The target is the WIYLD domain-containing protein from Glycine subgen. Soja.

Target sequence: MHGITHMDAALDAMRPLGFRTQLILRTVNELLDELLQVYGGNQGWCFIEEAYYKLLMEALLSKQQGSAEYKVGMELTK

Starting nanobody binder, numbered sequentially along its chain: QLQLVETGGGLVKPGGSLRLSCVVSGFSDSLALMAWVRQAPGKELEWVSSIMTDDRTKYYEDSVKGRFTISTDNAKNTLYLQMSSLKPEDTAVYYCARLEVGRTIRVYWGQGTQVTVSS

Modelled complex:
Amino acid sequence: MHGITHMDAALDAMRPLGFRTQLILRTVNELLDELLQVYGGNQGWCFIEEAYYKLLMEALLSKQQGSAEYKVGMELTK
Amino acid sequence: QLQLVETGGGLVKPGGSLRLSCVVSGFSDSLALMAWVRQAPGKELEWVSSIMTDDRTKYYEDSVKGRFTISTDNAKNTLYLQMSSLKPEDTAVYYCARLEVGRTIRVYWGQGTQVTVSS
Repeated sequence: MHGITHMDAALDAMRPLGFRTQLILRTVNELLDELLQVYGGNQGWCFIEEAYYKLLMEALLSKQQGSAEYKVGMELTK
Repeated sequence: QLQLVETGGGLVKPGGSLRLSCVVSGFSDSLALMAWVRQAPGKELEWVSSIMTDDRTKYYEDSVKGRFTISTDNAKNTLYLQMSSLKPEDTAVYYCARLEVGRTIRVYWGQGTQVTVSS
């Protein structure tokens, strides 16, 4: 095997932190689509990987936090 | 409601200097990546420089290193690009961009400011 893909590395970095695979995949693709506007085709992964996935983690936390706050509210009412 | 407005462009002779400004309004406190991107006539967009809003780590395209400086003034919600030793090949429309990272991931663009480097 010649190497791990950028997506494989992102999954390996983020899944242990509790993020679901589909959320990671959608969020990475969303980031890549937006970064393409700024940097062109081959630089998006550099910024996703910067500072150990800082941008990706912030996005994932924001998306999950909205869901977690809703779930916490439901838990408090049971 | 996030808006970006660039100013500071103009006509300058080779070797001259300009400072571009980008005033940002309506942004969240989320982590963002801000950038300057330029487009010369008939050419594709070219990334110039970026800055992370939290720790202010700065990034430069090779052709502008040592000549351009990106910075922020958080009290004024303003991104700057100080350009020195300008060359004719720096002639372009310069755009400010902000990648906001939150529940929605989106790049916001300013309208651009023209920089012309010519004798």

All structures, and all gains and losses in binding, are computed estimates rather than measurements.

## Trial 1

Are R103G and V107S likely to hurt the interaction?

Result: Yes, predicted binding falls sharply. In the starting CDR3, R103 rests against target S62, and V107 against target E34 and V38. Both replacements are smaller and may give up that packing, but the variant cannot be placed reliably.

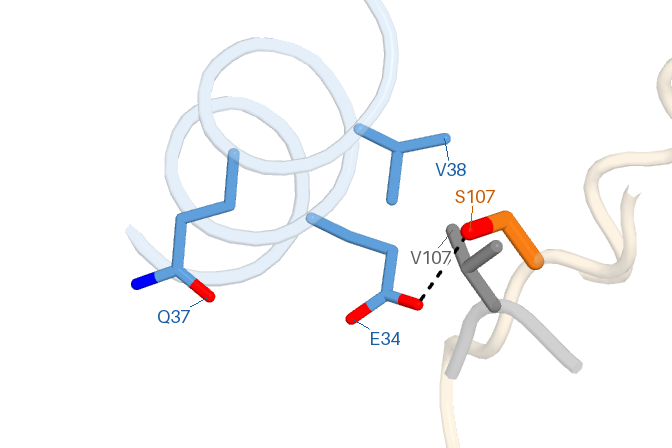
V107S beside target E34, Q37 and V38, with the old side chain gray, the new one orange and target residues blue. The close-ups each come from a single predicted structure, whose polar contacts are dashed; only those that persist from model to model count as bonds in the text.

## Trial 2

Are L33V and L99M deleterious to binding?

Result: Yes, they are predicted to weaken it. Binder position 33 keeps target F47 but trades Y39 for L55, while M99 reaches target L31 as well as L35. Touching more of the target need not mean fitting it better.

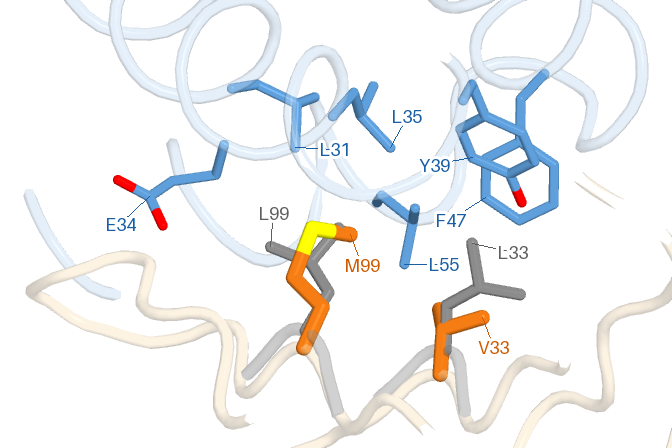
L33V and L99M among target L31, L35, Y39, F47 and L55.

## Trial 3

What is the binding outcome of L31K and D55T?

Result: A large predicted reduction, with no dependable pose. Binder L31 originally lies against target K54, L55 and E58, and binder D55 forms a salt bridge with K54. Adding a positive charge near that lysine while removing a negative one may be unfavorable.

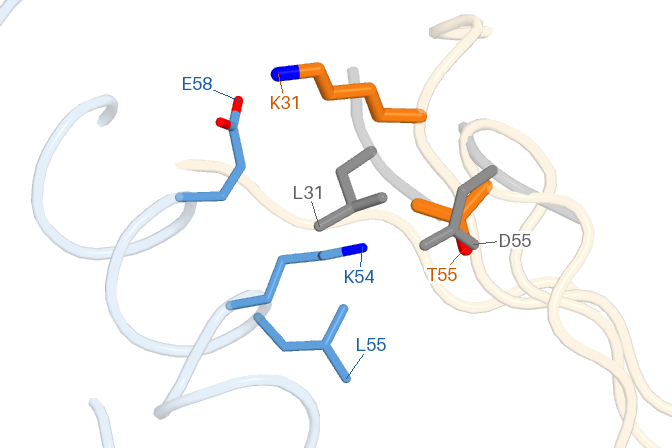
L31K and D55T overlaid on the earlier pose, near target K54, L55 and E58.

## Trial 4

If we swap in R103T and I105Y, does the binder hold on differently?

Result: Yes, its modelled hold is far weaker, and its placement uncertain. Binder I105 nestles among target E30, L31, E34 and A59, where tyrosine may be too bulky. Shortening binder R103 could also cost packing against target S62.

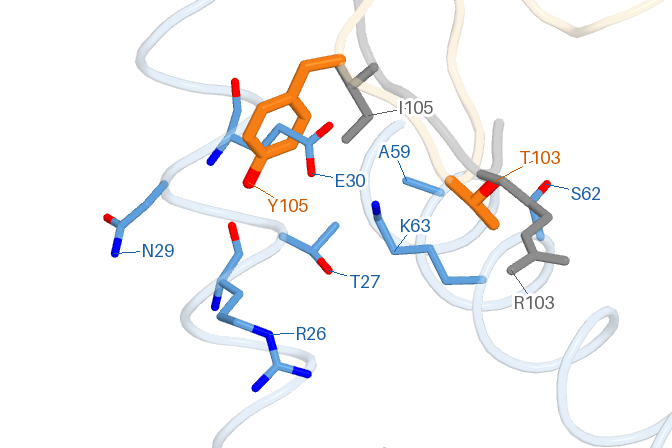
R103T and I105Y overlaid on the earlier pose, near target E30, A59 and S62.

## Trial 5

Would D55Y and V101Y hurt the interaction?

Result: Yes, severely, by prediction, and no convincing complex emerges. Binder D55 gives up the charge that pairs with target K54, and a large ring replaces compact V101, possibly crowding target L55, E58 and A59.

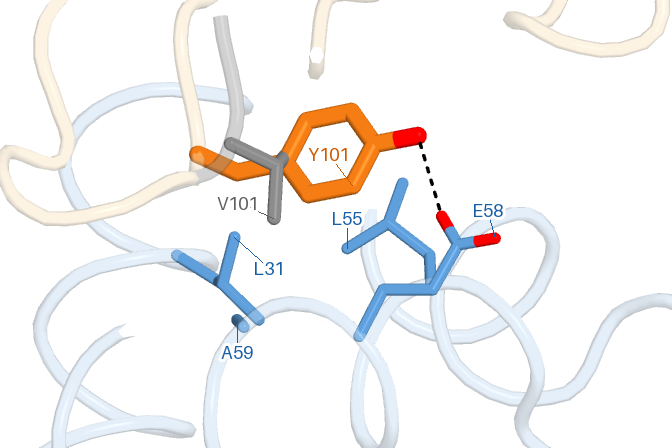
V101Y beside target L55, E58 and A59.

## Trial 6

Is R103W with I105Y deleterious?

Result: Yes, predicted binding is much poorer, again without a trustworthy pose. Both variants containing I105Y fare badly, which suggests limited room beside target E30 and L31, although each also changes binder R103.

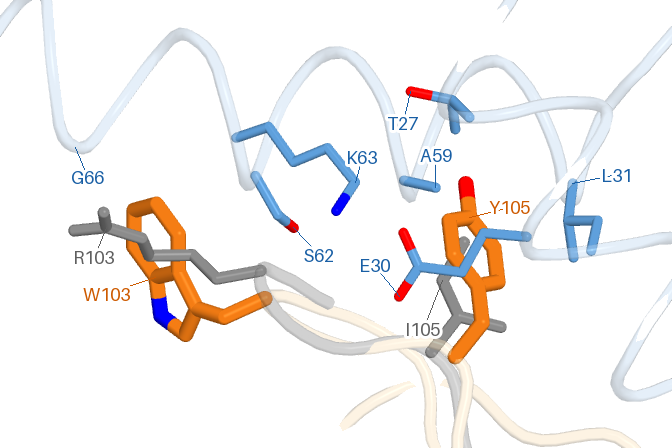
R103W and I105Y overlaid on the earlier pose, near target E30, L31, S62 and K63.

## Trial 7

What do L33V and V107T do to binding?

Result: They improve predicted binding, and this variant becomes the current lead. Binder T107 keeps the backbone hydrogen bond to target E34 and trades packing on V38 for contact with Y39, its hydroxyl allowing hydrogen bonds to both E34 and Y39. Binder V33 adds target L35 to its contacts with Y39 and F47. Since L33V also appears in the losing trial 2, its value may depend on its partner.

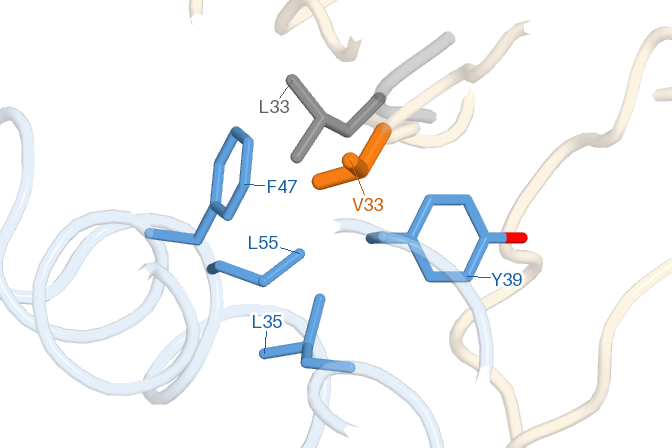
L33V among target L35, Y39, F47 and L55.

## Trial 8

With L31E and S50W, does the binder's grip change?

Result: Yes, it is predicted to be far weaker, with no reliable pose. In the current lead, small S50 hydrogen-bonds to the backbone of target Y39 and lies against F47, probably leaving little room for tryptophan. Binder E31 could pair with target K54, but might also be repelled by E58.

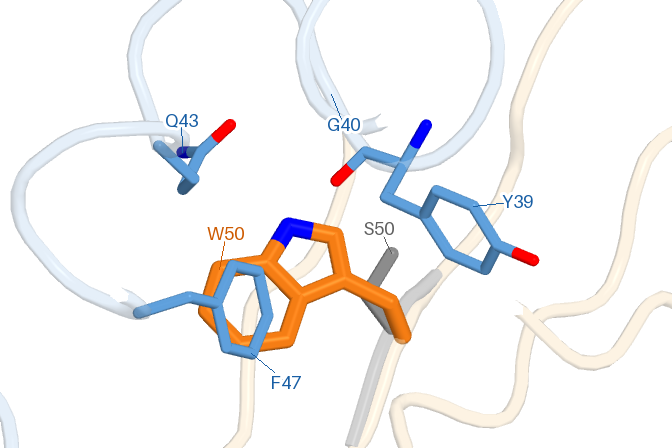
S50W overlaid on the earlier pose, near target Y39, G40 and F47.

## Trial 9

Are V33F and I51M likely to do harm?

Result: Yes, the computed loss is large. Binder F33 touches target L55 instead of L35, and binder S50 loses its bond to the backbone of target Y39, so the ring may displace its neighbors. Binder position 51 has little contact before or after.

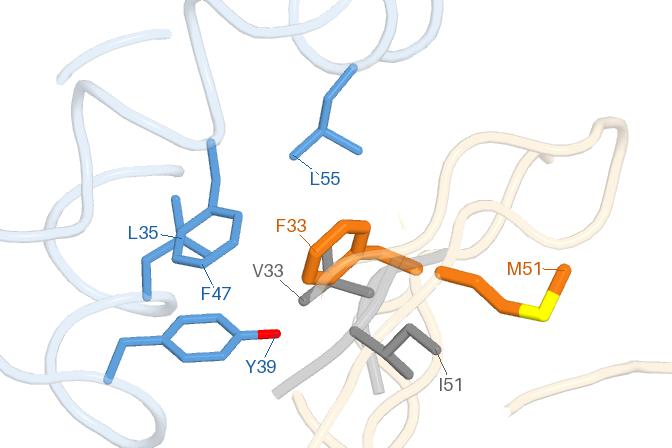
V33F and I51M with target L35, Y39, F47 and L55.

## Trial 10

Are D55H and G102Y deleterious?

Result: No, they are predicted to be advantageous, and both join the current lead. Binder position 55 has no steady contact before or after, and Y102 only grazes target S62. The backbone hydrogen bond of binder R103 moves from target K63 to S62, but the contacts do not clearly explain the gain.

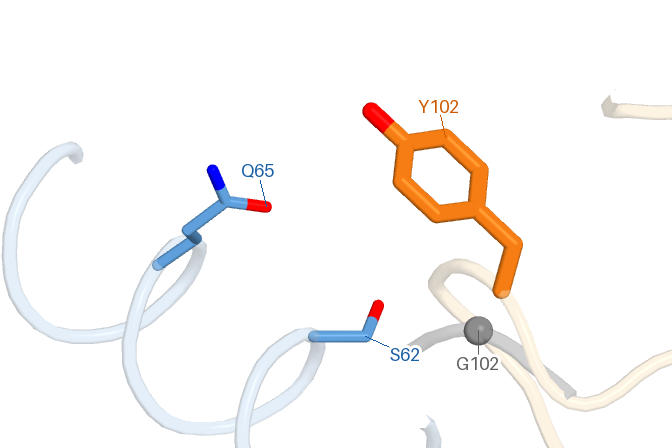
G102Y near target S62 and Q65.

## Trial 11

What is the outcome of L31F and T107F?

Result: A steep drop in predicted binding, with no settled pose. Phenylalanine lacks the hydroxyl that lets binder T107 bond to target E34 and Y39, and F31 adds bulk where leucine meets target K54 and L55. Either could contribute in this setting.

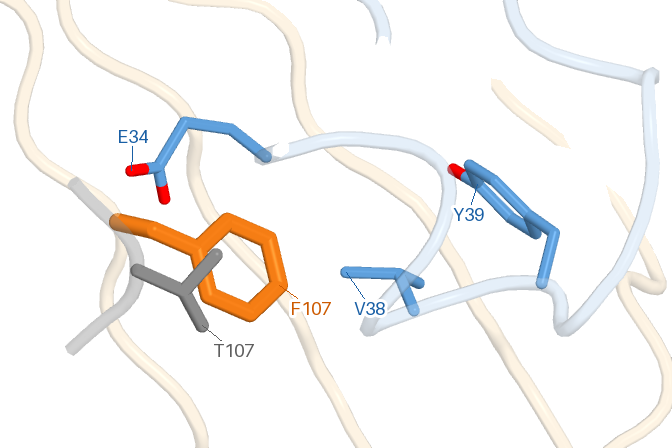
T107F beside target E34, V38 and Y39.

## Trial 12

If we swap in L31F and M52F, does the hold change?

Result: Yes, the modelled hold weakens greatly. Binder F31 packs against target E58 in place of a backbone hydrogen bond, and F52 loses methionine's contact with target L55. Binder V33 also slips from target L35 and Y39, suggesting a disturbed fit nearby.

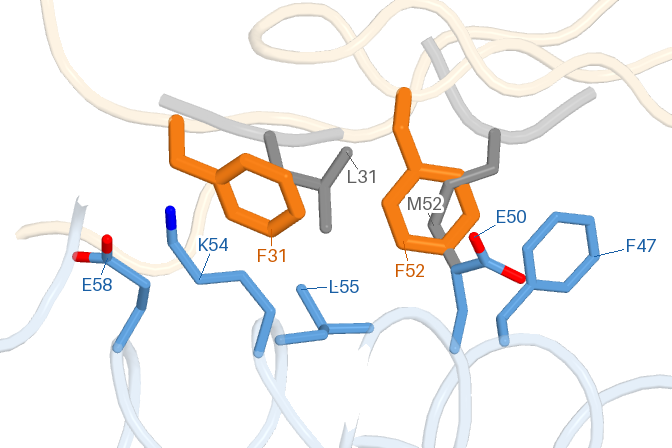
L31F and M52F among target F47, E50, K54, L55 and E58.

## Trial 13

Would S30F and A35L hurt binding?

Result: Yes, the prediction is far worse. Binder position 30 only brushes target E58 either way. Binder L35 reaches target V38 as well as Y39, while binder V33 loses Y39, so the larger side chain may wedge this region apart.

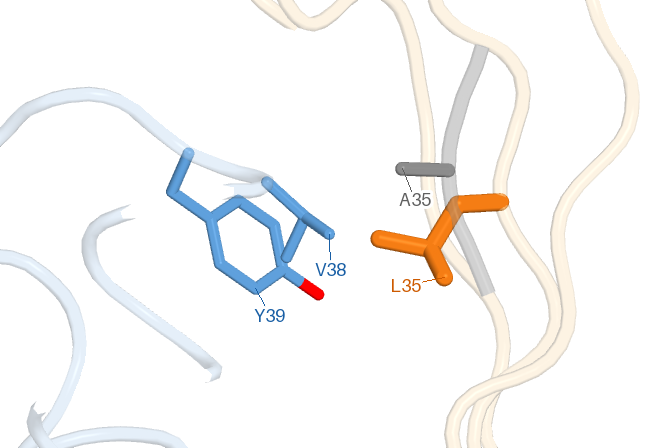
A35L against target V38 and Y39.

## Trial 14

Are L31Q, A97V, R98L and Y102T deleterious together?

Result: Yes, strongly so in the prediction, which finds no secure placement. In the current lead, A97 touches target Y39 and the backbone of R98 bonds to it. Disturbing them, or making binder position 31 polar beside target L55, could explain the loss.

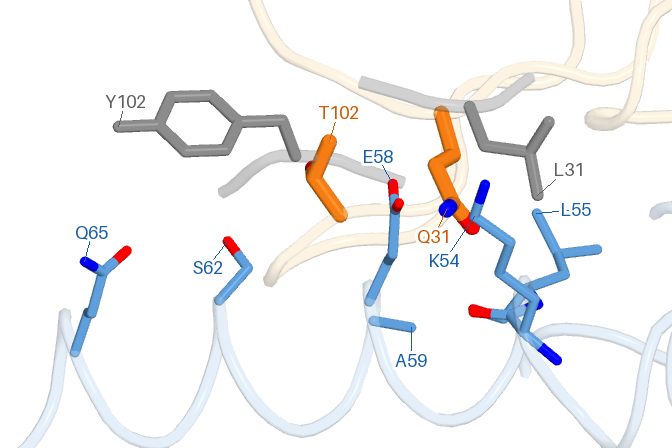
L31Q and Y102T overlaid on the earlier pose, near target K54, L55, E58 and S62.

## Trial 15

How does binding respond to S30R, V33L, H55D and Y102G?

Result: With a predicted reduction. These edits undo trial 10, and the restored binder D55 sits near target E50, where like charges may repel. Binder L33 lacks valine's contact with target L35, and R30 finds no steady partner.

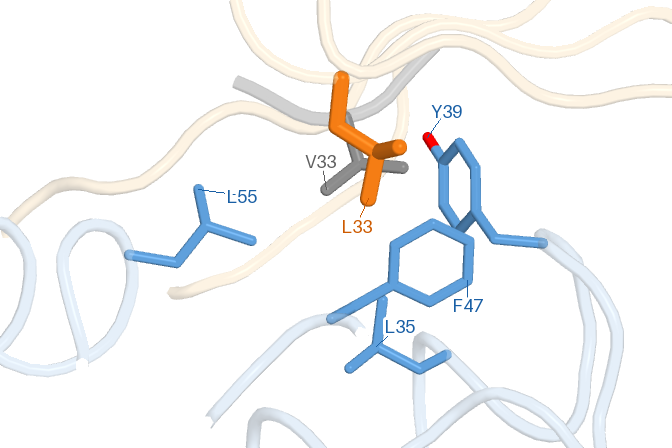
V33L among target L35, Y39, F47 and L55.

## Trial 16

Does the binder hold on differently with S50G and R98I?

Result: Yes, it is expected to hold far less well. Binder S50 and R98 each hydrogen-bond with target Y39, and both bonds disappear. G50 scarcely reaches Y39 or F47, and I98 makes no lasting contact, which suggests that enclosing this tyrosine matters.

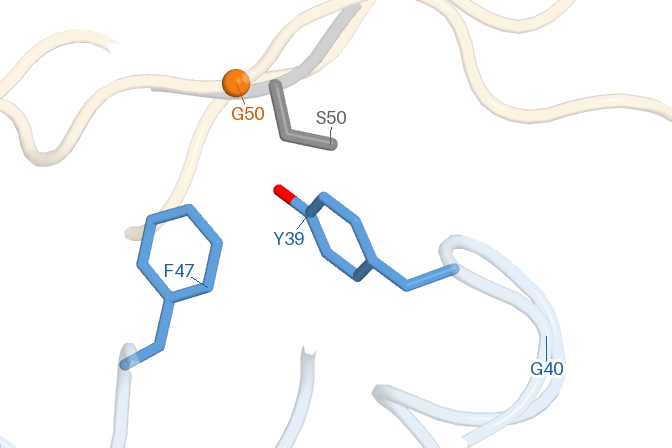
S50G beside target Y39, G40 and F47.

## Trial 17

Are Y59H and L99K likely to hurt the interaction?

Result: Yes, predicted binding drops greatly, and the pose is unresolved. Binder L99 sits against target E34, L35 and Y39, where burying a charge is probably costly despite the nearby glutamate. Y59H also shrinks a ring that rests on target Q43 and F47.

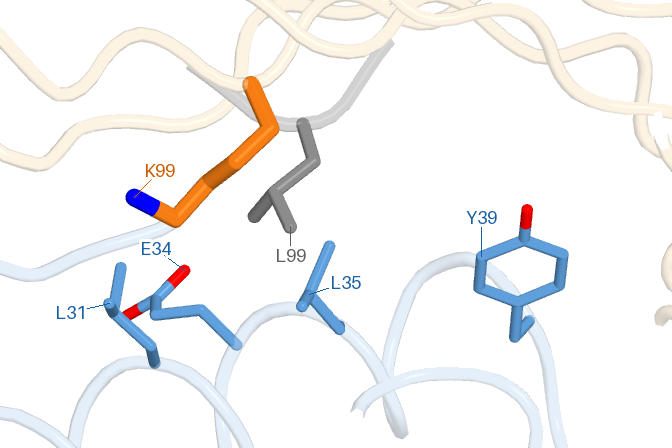
L99K among target L31, E34, L35 and Y39.

## Trial 18

Is combining L31F, V33L, M52F and T107F deleterious?

Result: No, it is predicted to help, and this variant becomes the current lead. Binder F107 gives up threonine's side-chain hydrogen bonds but covers target E34, L35 and V38, keeping the backbone bond to E34. Binder F31 lies against target K54, L55 and E58, F52 against F47, E50 and L55, and L33 against Y39 and F47.

The same phenylalanines fare badly as pairs in trials 11 and 12, alongside binder V33. The longer leucine may keep target Y39 within reach as the rings settle, although no variant isolates that effect.

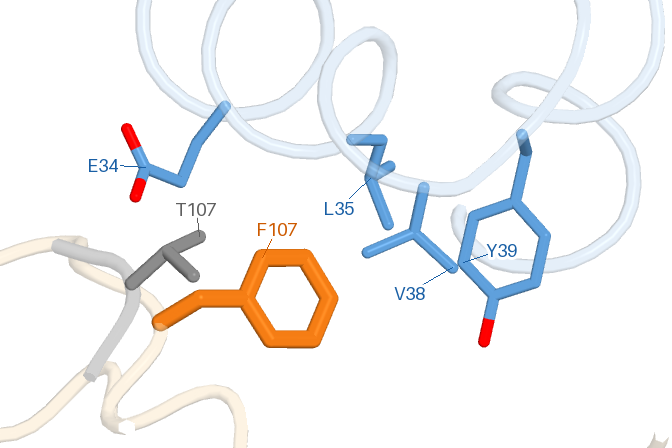
T107F with target E34, L35, V38 and Y39.

## Trial 19

What is the binding outcome of F31P, D54I, R106W and F107L?

Result: A large predicted reduction, with no credible pose. The edits remove two packing rings and the charge that pairs binder D54 with target K54. Proline may also distort CDR1, while binder R106 has only a glancing contact with target E34 to lose.

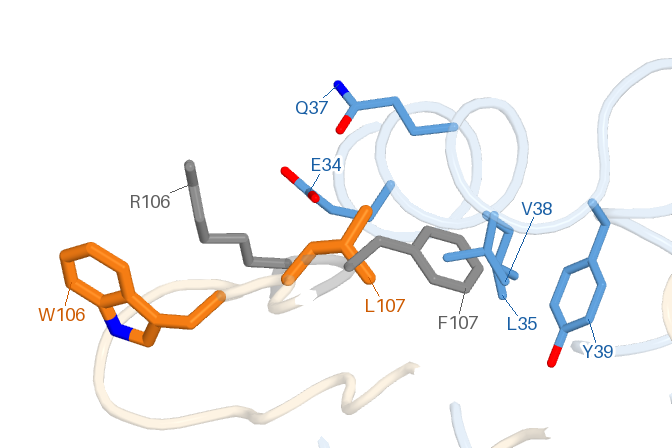
F107L and R106W near target E34, L35, Q37 and V38.

## What this target wants

The best design comes from trial 18 and is predicted to bind far better than the start. Its net edits are L31F, M52F, D55H, G102Y and V107F.

Final sequence: QLQLVETGGGLVKPGGSLRLSCVVSGFSDSFALMAWVRQAPGKELEWVSSIFTDHRTKYYEDSVKGRFTISTDNAKNTLYLQMSSLKPEDTAVYYCARLEVYRTIRFYWGQGTQVTVSS

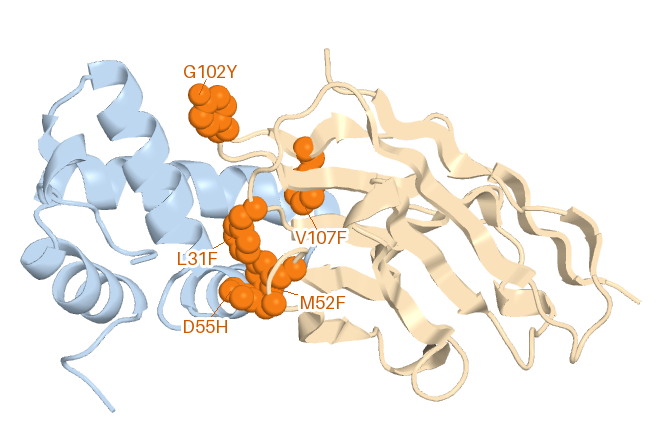
The final complex, with the target pale blue, the binder pale orange and side chains that differ from the start as orange spheres.

The predictions favor a close, largely hydrophobic fit. Around target Y39 and F47, that means leucine at binder position 33, a small hydrogen-bonding serine at 50, and aromatic W47 and Y59. Phenylalanines at binder positions 31, 52 and 107 are favored as a set with L33. Aliphatic L99, V101 and I105 in CDR3 cover the target's helices, and framework W109 meets target V38. Polar contacts complete the fit: binder D54 pairs with target K54, binder T57 and Y59 bond to target E50, and the CDR3 backbone bonds to target E34 and S62.

The predictions disfavor variants with a charge at binder position 31 or 99, large rings at 33, 50, 101 or 105, extra bulk at 35, or glycine at 50 or 103. Every trial changes several residues, so these preferences are best read as applying to combinations.